Client: The target is a carboxypeptidase-like protein from Flavobacteriaceae, possibly just one domain: MRFKTAFFISYFFCIFSVFGQRTLKGKTIDQFLENAIGITIFDKDTIKIGQSDLDGYFEIKLPKETDKLIFAGVGYEWATITVPKECENLEIILFLASTYDFMSPRKVDRLRKKEFEKLPELRSQAFQKGIFETEKPCLIRKFESYKPK

The starting design is a 92-residue minibinder: MEVYLNGKLVLTADKKAKLVKFKKDDIEINIPSDLQTGEVLVRIKYKGKVYKVLLNLDTGEIMAARPDSAIFDKDKQILDIIVGGETIKIKF

Predicted starting complex, target first:
Amino acid sequence: MRFKTAFFISYFFCIFSVFGQRTLKGKTIDQFLENAIGITIFDKDTIKIGQSDLDGYFEIKLPKETDKLIFAGVGYEWATITVPKECENLEIILFLASTYDFMSPRKVDRLRKKEFEKLPELRSQAFQKGIFETEKPCLIRKFESYKPK
Amino acid sequence: MEVYLNGKLVLTADKKAKLVKFKKDDIEINIPSDLQTGEVLVRIKYKGKVYKVLLNLDTGEIMAARPDSAIFDKDKQILDIIVGGETIKIKF
């Protein structure tokens, strides 16, 4: 009597959480339409993931589920950006806060909101001058007050 | 901090100042600083053009957009900038 060896084929169903990566490219400029150099890019956990160059360009890689970025640099107001999954080109206007010296926080917030409301106009100018490739952003950005009260 | 324009002292400011400003004629200089990181941005507006020098005072790392020259002497803590024939020296 020959014993037939039964091969146990064990199918391991591994749930693979595959982190897809996305590449985001873009450019940082200021409210004067000049390149914003050395701008640091952070994820939501404040980990540095990139920096703009002398021409204001950047390229970063991040997990596809990541949808928030922070842009920061000395003298600039930081900017929190929500990035939809289909958005691959980030064209960012940062505001030089150094133009608000010797002002109360309340006055600064009022003036900052005024400048923020100019973003559609500034983007149109950047697009017409060939500084930006797109006039309408795919990113989402809201005005953020500095003061809690 | 001391700012010289064409060899002439034009501004003296506290070392701890988070922002230094100077304006005369066709030139405007704004110098925001982050004392914790050692980072300084020197923003110069001259005849309608904006020039930027990003500098780390502790490491000597420098990025310069559009000036004719930007040279930092880390040991002396002196930044020399040239824009449009104007000489700007900053002693930190």

Where do they meet?

Consultant: The binder lays its strands across a mostly loop-built site, with greasy target residues such as F32, I37, L54, V74 and Y76 alongside acidic D30 and E34. The structures and outcomes I describe are all computed, not measured. Each trial is compared with the parent sequence, the best design so far.

Client: Is binding gained or reduced with A65I+R66K?

Consultant: Greatly reduced, by prediction. Binder A65, on strand 7, rests against target I37, while loop residue R66 has no lasting contact. The variant cannot be placed reliably, so contacts offer no explanation.

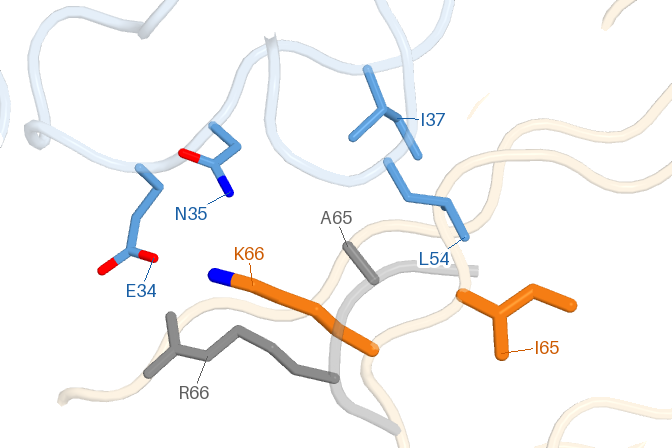
A65I+R66K is overlaid on the parent's pose near target E34, N35, I37 and L54, with old side chains gray, new ones orange and target residues blue. Each close-up shows one of several predicted models, with close polar atoms joined by dashes; the text goes by what most predictions agree on, which may be fewer bonds.

Client: Estimate whether D34L+E39K improves, impairs or maintains binding.

Consultant: It likely impairs it severely. On binder strand 4, leucine loses D34's faint touch on target V74. On strand 5, K39 meets V74 just as glutamate does. Removing two acids and adding a base may matter more than packing.

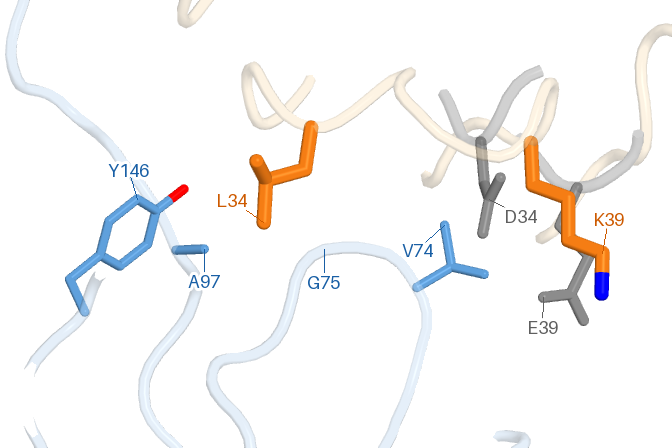
D34L+E39K is shown with target V74, G75, A97 and Y146.

Client: Is V50M+A65I a gain-of-affinity pair?

Consultant: No, predicted affinity drops sharply. Binder V50, on strand 6, leans on target E34, and A65 on I37. With both enlarged, no dependable pose emerges. A65I is a suspect, though not isolated.

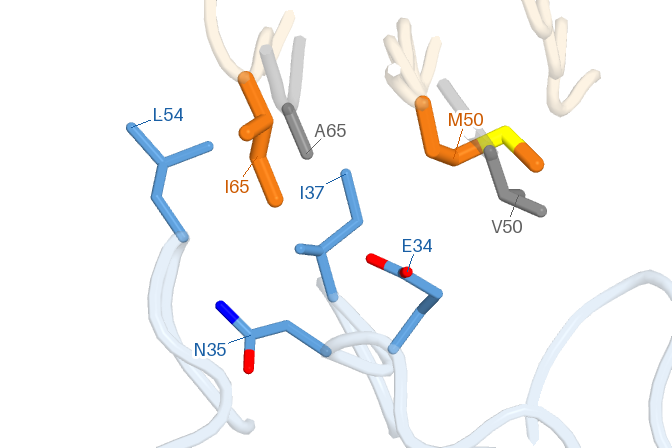
V50M+A65I is shown with target E34, N35, I37 and L54.

Client: Is P32W+D34V harmful or helpful?

Consultant: Helpful, the predictions say. On binder strand 4, P32 reaches only target G75. Tryptophan keeps that contact, extends to L96 and hydrogen-bonds to the A97 backbone, plausibly because it combines a broad ring with a donor that proline lacks. Binder V34 still just grazes target V74. Both edits enter the parent sequence.

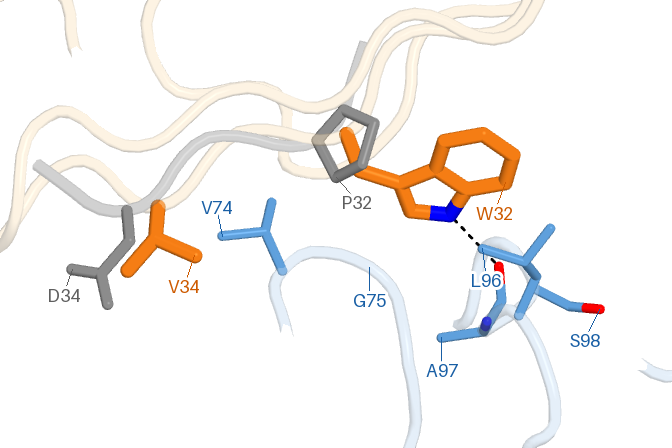
P32W+D34V is shown with target V74, G75, L96, A97 and S98.

Client: Does E39S+R43Y gain or reduce binding?

Consultant: It reduces predicted binding. Binder R43, on strand 5, lies against target F32 and forms a salt bridge with E34; tyrosine trades both for L96. Binder S39 still meets target V74, but L41 and L54 lose it. Either lost charge could contribute.

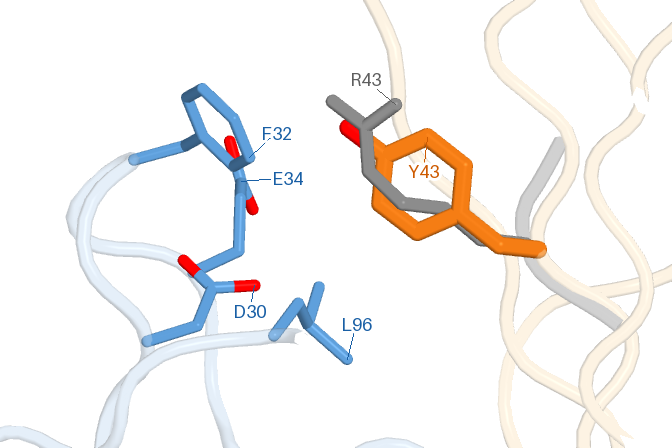
R43Y is shown with target D30, F32, E34 and L96.

Client: What is your estimate for E39N+K52R?

Consultant: It likely impairs binding badly. Binder K52, on strand 6, pairs with target D30, hydrogen-bonds to Y76 and the N35 backbone, and touches I37. Arginine retains only N35, so its bulkier tip may fit poorly. Binder N39 stays against target V74 but gives up the negative charge.

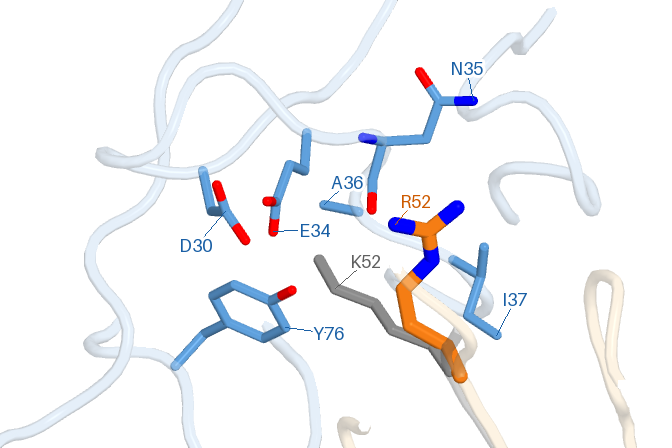
K52R is shown with target D30, E34, N35, A36, I37 and Y76.

Client: Does V40T+A65I raise affinity?

Consultant: No, computed affinity falls steeply. Binder position 40, on strand 5, hardly reaches target V74 either way. I65 adds target L54 to its I37 contact, but binder M63 loses target G38. Isoleucine branches close to the backbone and may crowd this spot.

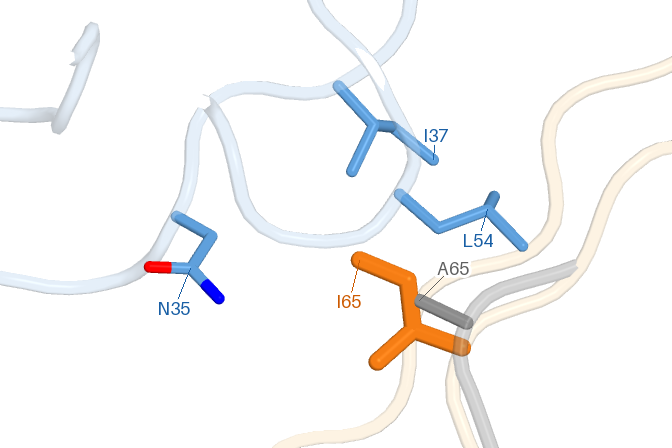
A65I is shown with target N35, I37 and L54.

Client: Does L19I+A64L harm or help?

Consultant: Neither, apparently; predicted binding is about level. On binder strand 3, I19 keeps leucine's contacts with target S98 and T99 and adds A97. On strand 7, A64 only brushes target L54, whereas leucine presses on it and I37. Binder M63, however, loses both of those and G38, so gains and losses may cancel. The parent sequence stays.

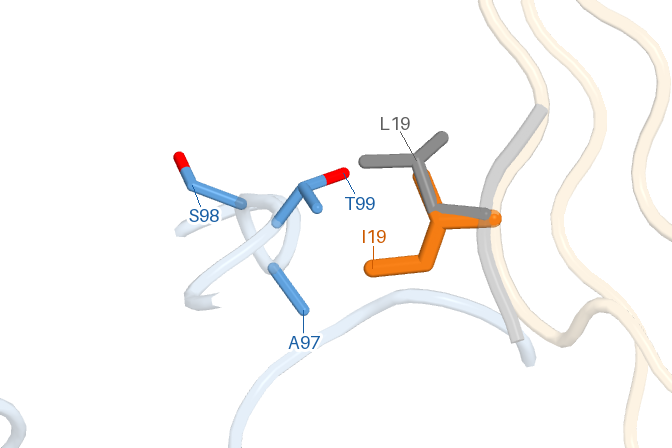
L19I is shown with target A97, S98 and T99.

Client: Is binding gained or reduced with K52L+R66Q?

Consultant: Much reduced, as modelled. Binder L52 keeps target I37 but cannot make lysine's polar bonds to D30, N35 and Y76. Binder R66 bridges to target D55 in the parent sequence, while glutamine merely skims L54. Binder R43 also loses its bridge to target E34. The missing polar links are a plausible cause.

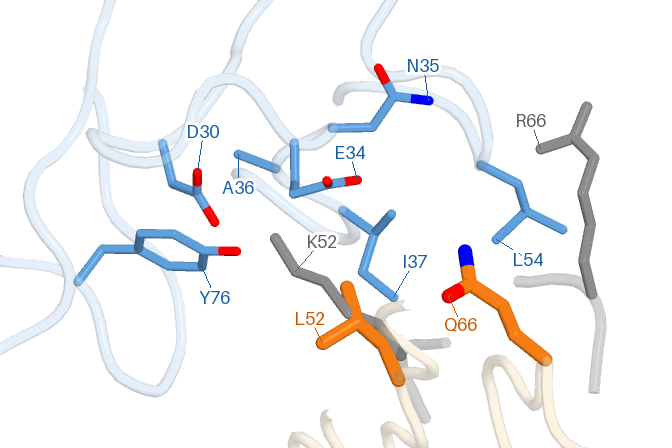
K52L+R66Q is shown with target D30, E34, N35, A36, I37, L54 and Y76.

Client: Would V34D+K52Q improve, impair or maintain binding?

Consultant: It likely improves it. Binder Q52 gives up target D30 and Y76 but keeps I37 and the N35 backbone bond, which suits an amide. Binder R43 switches its salt bridge from target E34 to D30, perhaps compensating. Position 34 returns to aspartate, still scarcely touching target V74. Credit cannot be divided, and both edits carry forward.

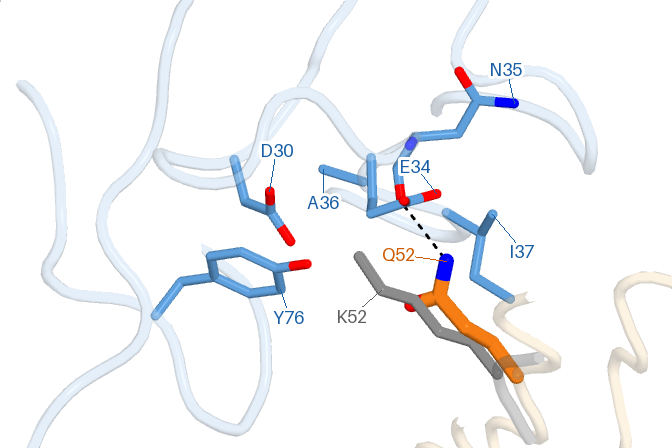
K52Q is shown with target D30, E34, N35, A36, I37 and Y76.

Client: Is E39D+A65L a gain-of-affinity pair?

Consultant: Yes, predicted affinity improves. Binder D39 keeps the negative charge and the contact with target V74. Like alanine, L65 sits against target I37, which binder L54 now meets too. Leucine branches farther out than isoleucine and may add greasy surface without crowding, though neither edit is isolated. Both join the parent sequence.

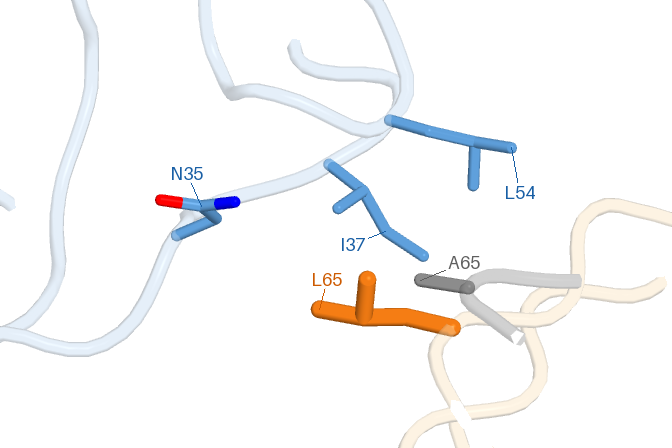
A65L is shown with target N35, I37 and L54.

Client: Is L41H+V50A harmful or helpful?

Consultant: Harmful, by prediction. On binder strand 5, H41 keeps leucine's contact with target Y76 and adds V74, including a backbone hydrogen bond. Binder A50 still touches target E34. Burying a polar ring or shrinking valine could outweigh the new bond.

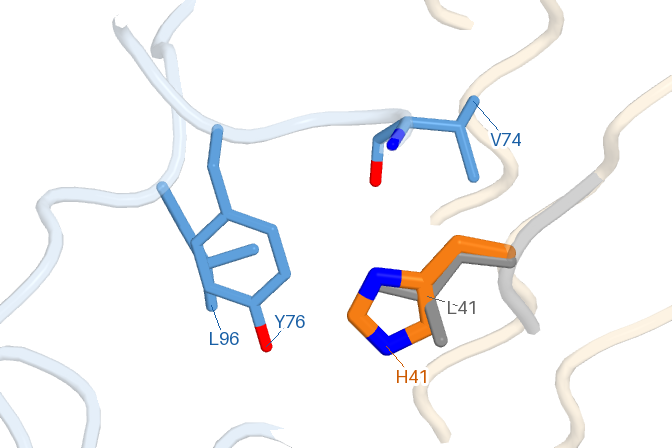
L41H is shown with target V74, Y76 and L96.

Client: Does L19I+L54A gain or reduce binding?

Consultant: It greatly reduces predicted binding. Binder I19 holds target T99 but loses S98. On strand 6, binder L54 covers target I37 and G38, whereas alanine reaches only I37. Since L19I appeared in a neutral trial earlier, I suspect the gap left over the glycine.

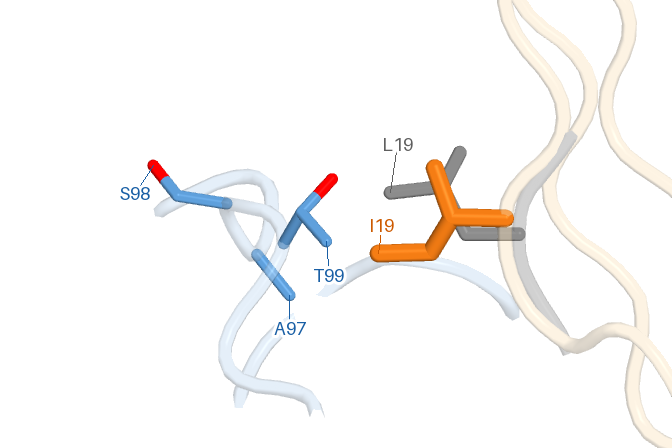
L19I is shown with target A97, S98 and T99.

Client: What do you expect from L19H+L65Y?

Consultant: It likely maintains binding, roughly. Binder H19 swaps packing against target S98 and T99 for a hydrogen bond to T99. Binder Y65 keeps target I37 and adds L54, which suggests room for a ring there. Neither edit is kept.

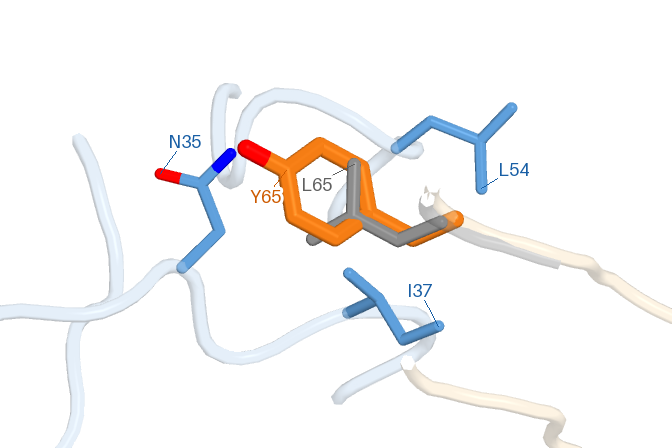
L65Y is shown with target N35, I37 and L54.

Client: Does R43E+Q52M increase affinity?

Consultant: No, predicted affinity is far lower. In the parent sequence, binder R43 lies on target F32 and Q52 bonds to the N35 backbone. The variant has no trustworthy pose, but glutamate could be repelled by target D30 and E34, and methionine cannot donate that bond.

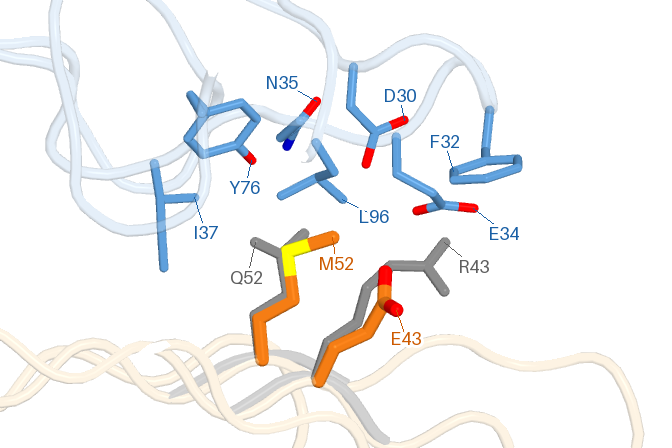
R43E+Q52M is overlaid on the parent's pose near target D30, F32, E34, N35, I37, Y76 and L96.

Client: Which design is best overall?

Consultant: The one carrying P32W+E39D+K52Q+A65L, predicted to bind far better than the start, with a confidently modelled interface: MEVYLNGKLVLTADKKAKLVKFKKDDIEINIWSDLQTGDVLVRIKYKGKVYQVLLNLDTGEIMALRPDSAIFDKDKQILDIIVGGETIKIKF

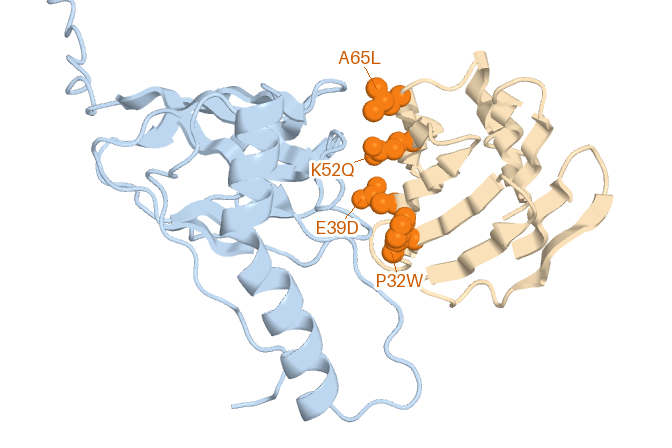
The final complex shows the target in pale blue and the binder in pale orange, with side chains that differ from the start as orange spheres.

Client: So what does this target want?

Consultant: The predictions favor nonpolar cover over target I37 and G38, supplied by binder L54, M63 and L65, with L41 against target Y76 and V50 against E34. They favor tryptophan at binder 32, spanning target G75 and L96 and bonding to the A97 backbone. Binder 19, beside target S98 and T99, seems more tolerant.

Among polar residues, they favor glutamine at binder 52 for the target N35 backbone and an acid at 39, although contacts do not explain that charge preference. Arginines at binder 43 and 66 suit the acidic surroundings; in the final model, the first rests on target F32 and the second bridges to E34.

Edits came in pairs, so blame is tentative. On the binder, the predictions argue against isoleucine at 65, shrinking 50 or 54, histidine at 41, arginine or a greasy residue at 52, and giving up the charge at 39, 43 or 66.